User: The target is the phage neck terminator protein from Acetobacter sp.

Target sequence: MSAVLAPTQSQLYAGIRAWVAGLLPTGVQVVRGQQNRAAPPLAAFVTMLITGREPLATAGWRYTATTRDISETACVSLQLAVFGPDAHDHAQTLCAAWRDRQAADFFILQGIPAAPLYVSHARQVPLSDGEHQYQACWMLDLDMQVTFSLSLPQDFATTLSAVTVLADRPHPPEE

Starting minibinder: SVSVPIENPAEILEFLRSQGVMLSDLASDDVKIRARKTSDTVELDIDSPETGISVRIIRENGKLRLTLSRSRASQ

Modelled complex:
């Protein structure tokens, strides 16, 4: 008997990584993390950092042929920092794709329960302490709607739900 | 940790929300979920070590009980 809670943080990052990697040239690395120091010269990479989650809707039960799902929708905030000699052009590509159907269609095709909501303009951030030649770093803030689900096997979920029918206190859920 | 009796499954999500717990708070990379059923008990355990949140939902003898635990992050 198994239950699944998805997407996990790793699953979200994997989806974002795949989206970025598919839009940028081969050789641009995509990694998790916060960048607050100057990058090495000529290094081309993108960092991803989930910065927040806020609720959007109340939870509810849903039934499939084989599972019972509890789901909640949240706004997940994500920061991308783009490094390298072409960082501005790469950041603009990501902005354009996030605003276009490309990003939404990508997540649908990959089975990732995320939908783009917002992307900031790309902003240049200086990463030099004045001694080394620094790369351009271009920052993006993205918001996406993510549906988090707990899926229970139907025989287990039915057992939890069936005792409610015998209770003397009805509590109807509404969406 | 807080442990409360509940009368129906709809109260599970309502209680978690009242305690500031969302499913997204449980969906850490290291989440562990166990669902166990015996002749007289049904148990669901959701343990998210990264966020320090654990939820246990258990039915024994027709009574449903929810336990929410918060722990400090491990070192």
């Amino acid at each position: 008997m198994s239950a699944v809670l998805a997407p996990t943080q790793s699953q979200l990052y994997a989806g974002i990584r795949a989206w970025v990697a598919g839009l940028l040239p081969t050789g641009v690395q995509v990694v998790r993390g916060q960048q607050n120091r100057a990058a090495p010269p000529l290094a081309a990479f993108v960092t991803m950092l989930i910065t927040g989650r806020e609720p959007l809707a109340t939870a509810g039960w849903r039934y499939t042929a084989t599972t019972r799902d509890i789901s909640e929708t949240a706004c997940v905030s994500l920061q991308l920092a783009v490094f390298g000699p072409d960082a501005h052009d790469h950041a603009q590509t990501l902005c354009a794709a996030w605003r276009d159907r490309q990003a939404a269609d990508f997540f649908i095709l990959q089975g990732i329960p995320a939908a783009p909501l917002y992307v900031s303009h790309a902003r240049q951030v200086p990463l030099s302490d004045g001694e080394h030649q620094y790369q351009a770093c271009w920052m993006l803030d993205l918001d996406m709607q993510v549906t988090f689900s707990l899926s229970l096997p139907q025989d287990f979920a039915t057992t939890l739900s069936a005792v409610t029918v015998l209770a003397d206190r009805p509590h109807p859920p509404e969406e | 940790s807080v442990s409360v009796p509940i009368e129906n499954p709809a109260e599970i999500l309502e209680f978690l929300r009242s305690q500031g717990v969302m499913l997204s708070d449980l969906a850490s990379d290291d989440v562990k979920i166990r669902a166990r059923k015996t002749s007289d008990t049904v148990e669901l355990d959701i343990d998210s070590p990264e966020t320090g949140i654990s939820v246990r939902i258990i039915r024994e003898n027709g009574k449903l009980r929810l336990t929410l635990s918060r722990s400090r992050a491990s070192q």

All structures and outcomes here are computed predictions, with nothing measured in a lab.

The first variant has A35P and R59H. Binder A35 touches target M1 and F156, and binder R59 hydrogen-bonds to the backbone of target L160. Is predicted binding up, down or flat?

Expert: Flat, so the starting design stays. P35 touches target M1 and S2, and H59 trades the hydrogen bond for contact with target T159. Gains elsewhere, including a salt bridge from binder K37 to target D155, may offset the losses.

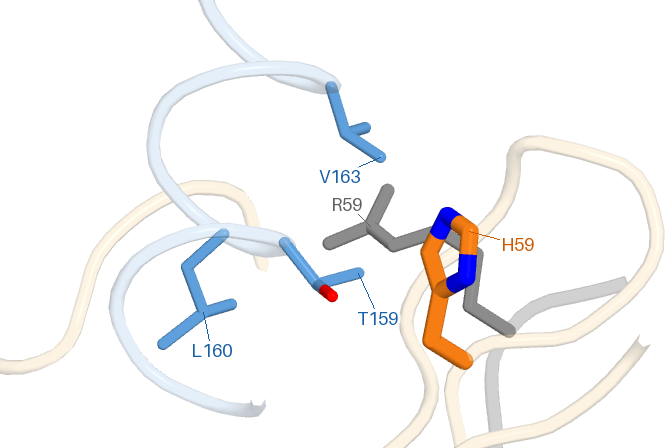
R59H beside target T159, L160 and V163, with the old side chain gray, the new one orange and target residues blue. Dashes in these pictures mark polar contacts in a single prediction; the text counts only contacts that most of the models share.

User: Binder D29 hydrogen-bonds to target Q9 and S10 and forms a salt bridge with R32, while binder E50 grazes Q9. True or false: D29V with E50K strengthens predicted binding.

Expert: False; predicted binding gets far weaker. The binder cannot be placed reliably. Valine cannot make aspartate's polar side-chain bonds, a likely cause, though E50K may contribute.

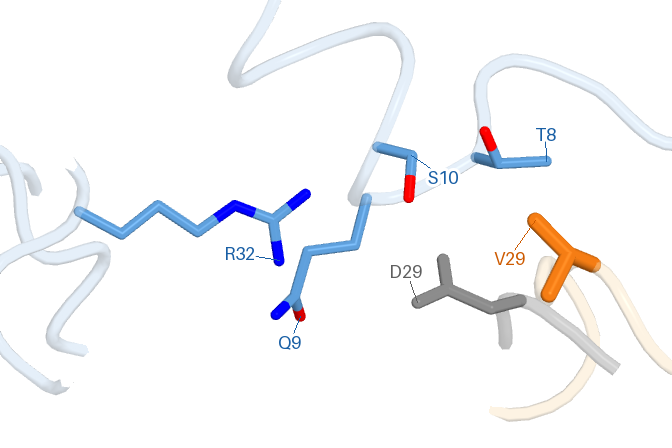
D29V beside target Q9, S10 and R32.

User: Binder S28 and E43 only brush target T8 and F156, respectively. Are S28G and E43Q good or bad for binding?

Expert: Neither, by prediction, and they are not kept. The binder shifts, gaining some contacts and losing others, while G28 skims target Q9 and Q43 still skims F156. Both positions seem peripheral.

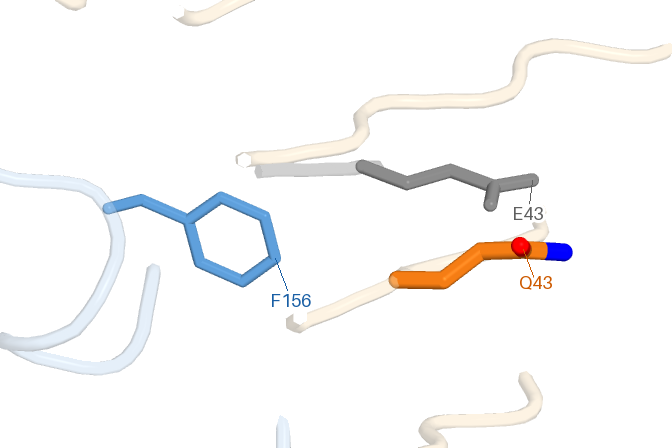
E43Q beside target F156.

User: Binder N8 touches target T164. Binder L23, in a loop, lies against target L5, S71, E72 and F148, its backbone hydrogen-bonded to E72. Is the N8L, L23M variant worse than the best design so far?

Expert: Yes, it is predicted to be far worse, with no dependable binding arrangement. Flexible methionine may fit this site less well than branched leucine, but N8L could also be responsible.

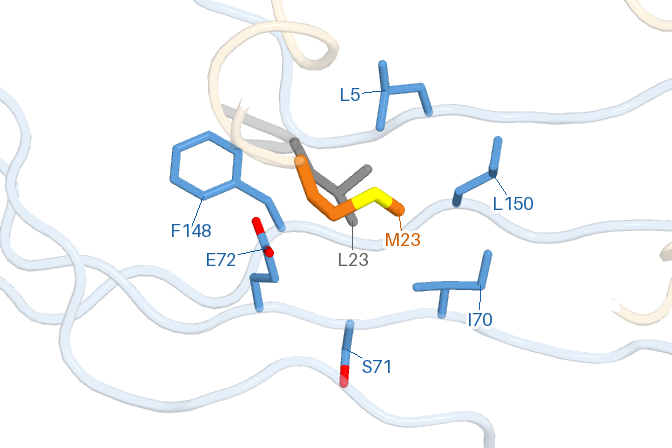
L23M, overlaid on the earlier pose, near target L5, E72 and F148.

User: Binder A27, like L23, touches target L5 and F148, and it shares a backbone hydrogen bond with target Q9. I need at least a match for the best design so far. Does L23N with A27L clear that bar?

Expert: No, it falls far short in the prediction, and its placement is uncertain. Asparagine may be too polar for this largely hydrophobic patch, and leucine too large for alanine's space.

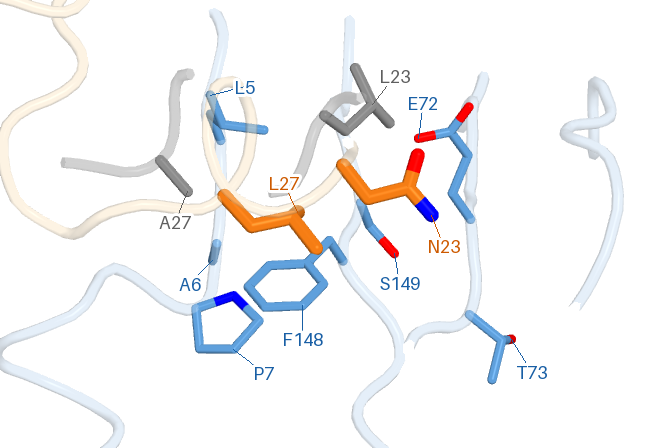
L23N and A27L, overlaid on the earlier pose, near target L5, E72 and F148.

User: Binder E11, on the helix, has no lasting target contact, while binder M22 rests on target E54 and P55. Can you tell me whether E11K with M22L damages the interface?

Expert: No, binding is expected to hold, though the starting design stays. K11 makes no lasting contact either, and L22 touches target P55 and E72, apparently an adequate hydrophobic substitute. Binder R59 loses its bond to target L160 without evident cost.

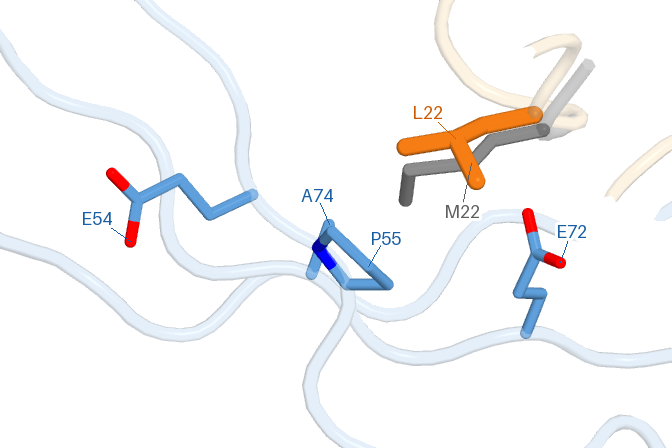
M22L beside target E54, P55 and E72.

User: Binder R17, on the helix, forms a salt bridge with target E72 and a hydrogen bond to the A57 backbone. Binder S28 grazes target T8. After R17I and S28N, is binding up, down or flat?

Expert: Down, by prediction. I17 hardly reaches target E72, and N28 brushes target Q9 and R53. Losing arginine's polar links is the likelier cause, since position 28 has tolerated glycine, but neither mutation is tested alone.

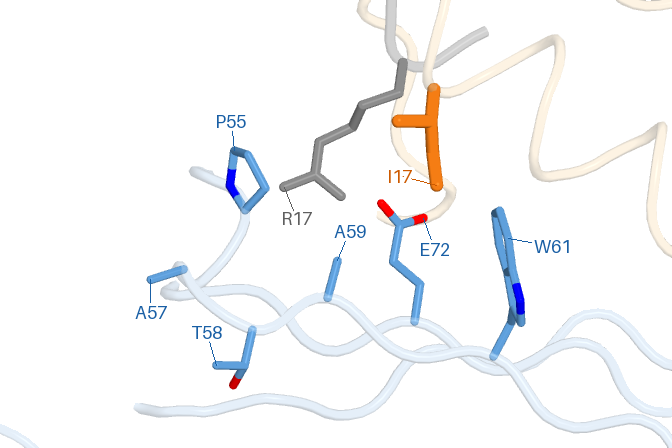
R17I beside target A57 and E72.

User: Binder L23 sits against the target's L5 and F148 patch, and binder K37 hydrogen-bonds to target T159. True or false: L23K with K37S strengthens predicted binding.

Expert: False; computed binding is far weaker, and no trustworthy complex emerges. Putting a charge into leucine's hydrophobic site is probably costly, and removing K37 may add to that.

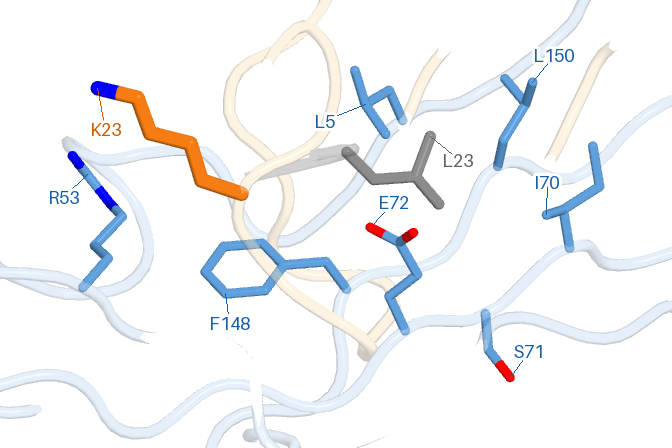
L23K, overlaid on the earlier pose, near target L5, E72 and F148.

User: Binder S24 touches target R53 and shares target F148 with binder L23. Good or bad for binding: L23H with S24Q?

Expert: Very bad, as modelled. The new contacts cannot be resolved, but histidine's polar ring may replace leucine poorly, and the longer glutamine may crowd the loop.

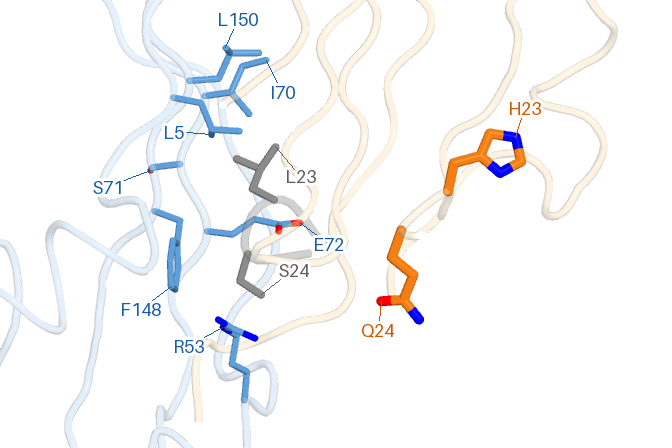
L23H and S24Q, overlaid on the earlier pose, near target R53, E72 and F148.

User: Binder L13, on the helix, meets target A59 and I70. Binder I33, on a strand, meets target A3, V4 and L5. Is the L13F, I33Y variant worse than the best design so far?

Expert: Yes, far worse in the prediction, with no reliable placement. Both mutations replace aliphatic side chains with larger rings, and either might hold the surfaces apart.

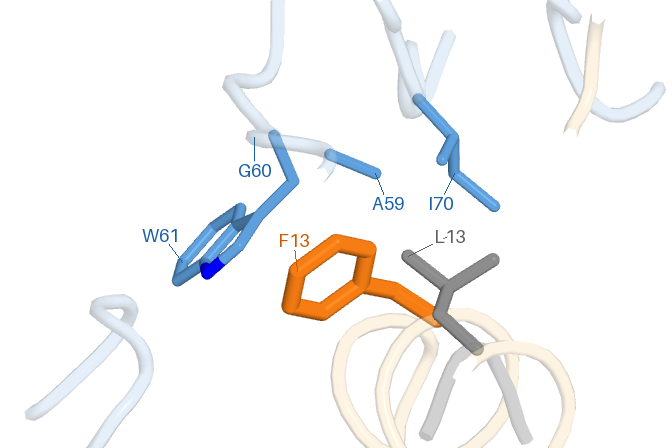
L13F beside target A59, W61 and I70.

User: Binder L23 lies against target L5, S71, E72 and F148, while binder L26 just reaches L5. Does L23Y with L26T at least match the best design so far?

Expert: No, predicted binding falls far short, and the arrangement is unclear. Tyrosine may be too bulky here. Every L23 replacement fares badly, which suggests leucine's shape matters, although each comes with another mutation.

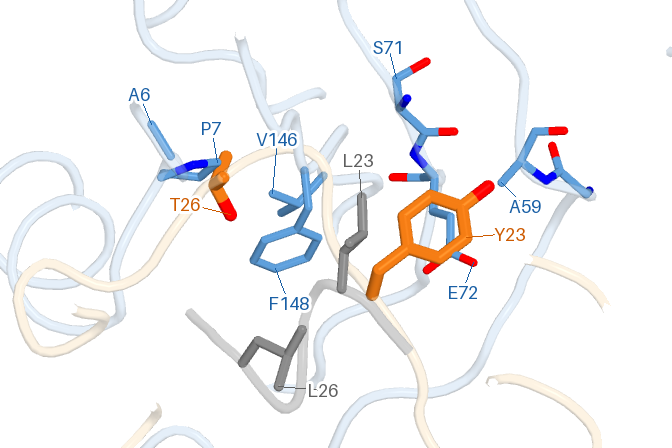
L23Y and L26T, overlaid on the earlier pose, near target P7, E72 and F148.

User: Binder S24 contacts target R53 and F148, and binder V31 grazes target L5. Would S24A with V31M damage the interface?

Expert: No, predicted binding benefits greatly, and this becomes the best design so far. A24 keeps serine's partners, and M31 settles against target L5. The binder shifts, and its I33 leaves L5. Methionine's reach and alanine's small nonpolar side chain may both suit this patch, but their effects cannot be separated.

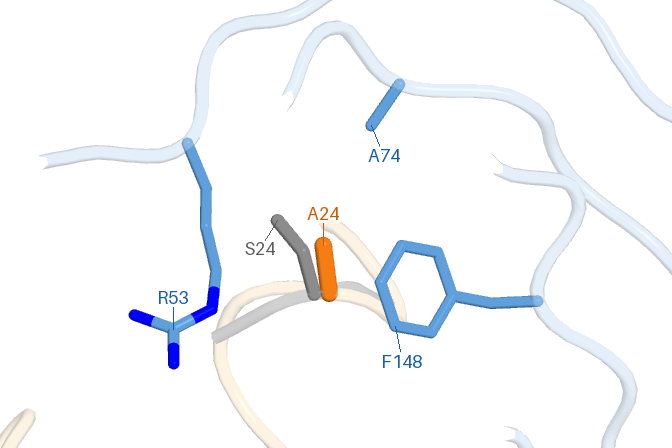
S24A beside target R53, A74 and F148.

User: In that design, binder L26 brushes target L5, and binder L44, on a strand, touches target F156. Up, down or flat after L26S and L44I?

Expert: Sharply down, by prediction, with no credible placement. The old contacts do not explain so large a drop. Perhaps L26 supports the binder's loop, or isoleucine fits poorly at 44.

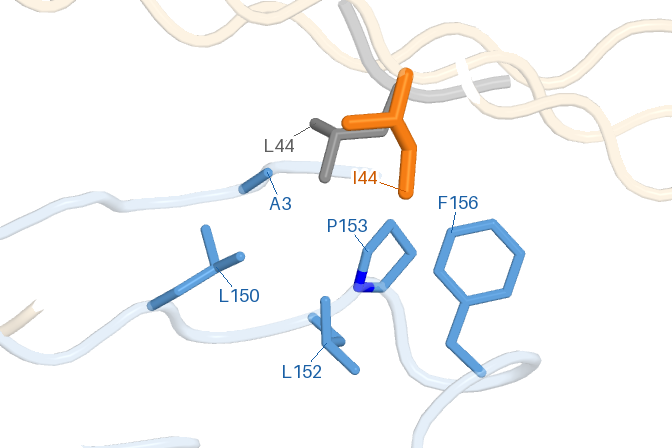
L44I, overlaid on the earlier pose, near target L152, P153 and F156.

User: Binder P9, on the helix, now touches target L152 and L160, and binder L44 touches target F156. True or false: P9L with L44V strengthens predicted binding.

Expert: True, predicted binding improves, and both join S24A and V31M in the best design so far. L9 lies against target R68 and L152, while V44 meets target A3, L152, P153 and F156. The smaller valine may let this hydrophobic stretch sit closer, though P9L could equally supply the gain.

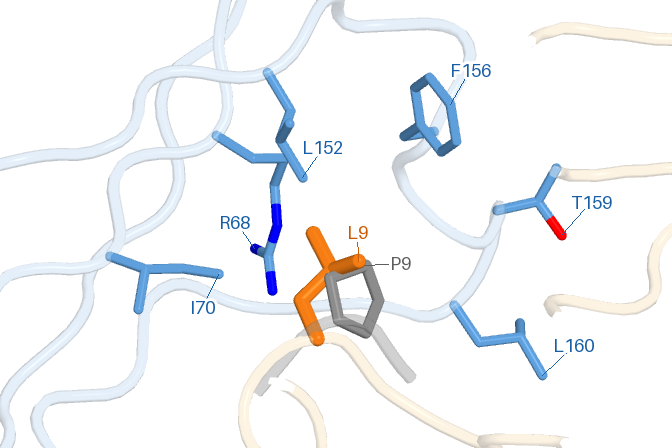
P9L beside target R68, L152 and L160.

User: Binder E14 has no consistent target contact. Binder A27 touches target L5 and F148 and bonds backbone to backbone with Q9. Good or bad: E14Q with A27Y?

Expert: Bad, with a large predicted loss. Q14 grazes target W61. Y27 touches target L5, A6, P7 and F148 and makes new hydrogen bonds, but loses the one to Q9, while binder D29 loses its bonds to target S10. The ring probably displaces the loop, costing more than the added contacts repay.

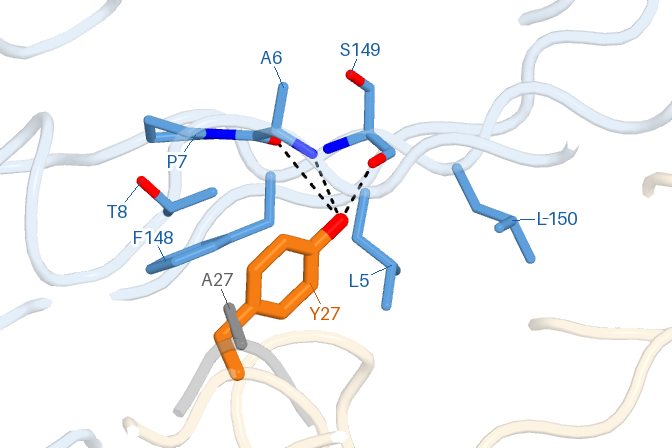
A27Y beside target L5, A6, P7 and F148.

User: Binder A27 bonds to target Q9, and binder D29 engages target Q9, S10 and R32. Is the A27H, D29E variant worse than the best design so far?

Expert: Yes, it is predicted to bind worse. H27 hydrogen-bonds to target P7, T8, Q9 and R53 but leaves L5, and E29 keeps only the salt bridge with target R32. Glutamate may be too long to reproduce aspartate's hydrogen bonds, or histidine may push the loop aside.

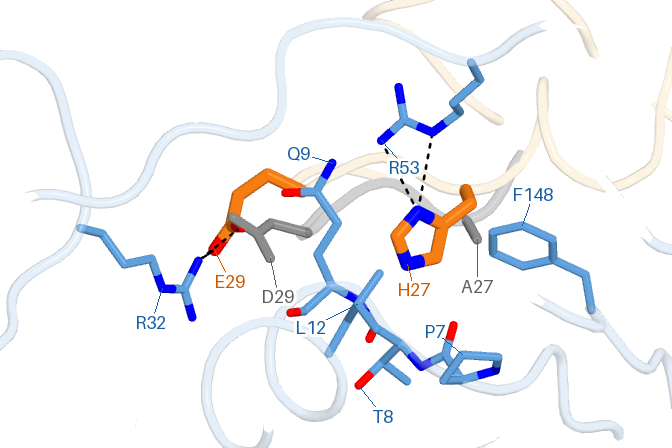
A27H and D29E beside target Q9, R32 and R53.

User: Which design is best overall, and what does this target want?

Expert: The design with P9L, S24A, V31M and L44V is predicted to bind far better than the start, with a confidently modelled interface.

Its sequence: SVSVPIENLAEILEFLRSQGVMLADLASDDMKIRARKTSDTVEVDIDSPETGISVRIIRENGKLRLTLSRSRASQ

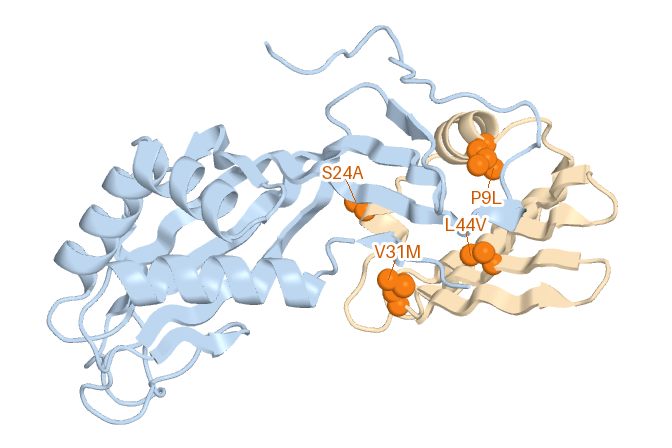
The final complex, with the target pale blue, the binder pale orange and side chains that differ from the start as orange spheres.

The predictions favor a closely fitted, largely nonpolar binder loop over target L5 and F148: leucine at 23, alanine at 24 and 27, and methionine at 31. Aspartate at binder position 29 ties that loop to target Q9, S10 and R32. Leucine at 9 and valine at 44 together suit the target's hydrophobic stretch from L152 to F156. Keeping binder R17 and the aliphatic L13, L26 and I33 also looks preferable.

The predictions argue against replacing binder L23 or D29, even with similar residues, enlarging position 27, or putting rings at both 13 and 33. Because all mutations come in pairs, these single-position preferences remain inferences. Extra contacts appear not to help when they cost the loop its existing hydrogen bonds to target Q9 and S10.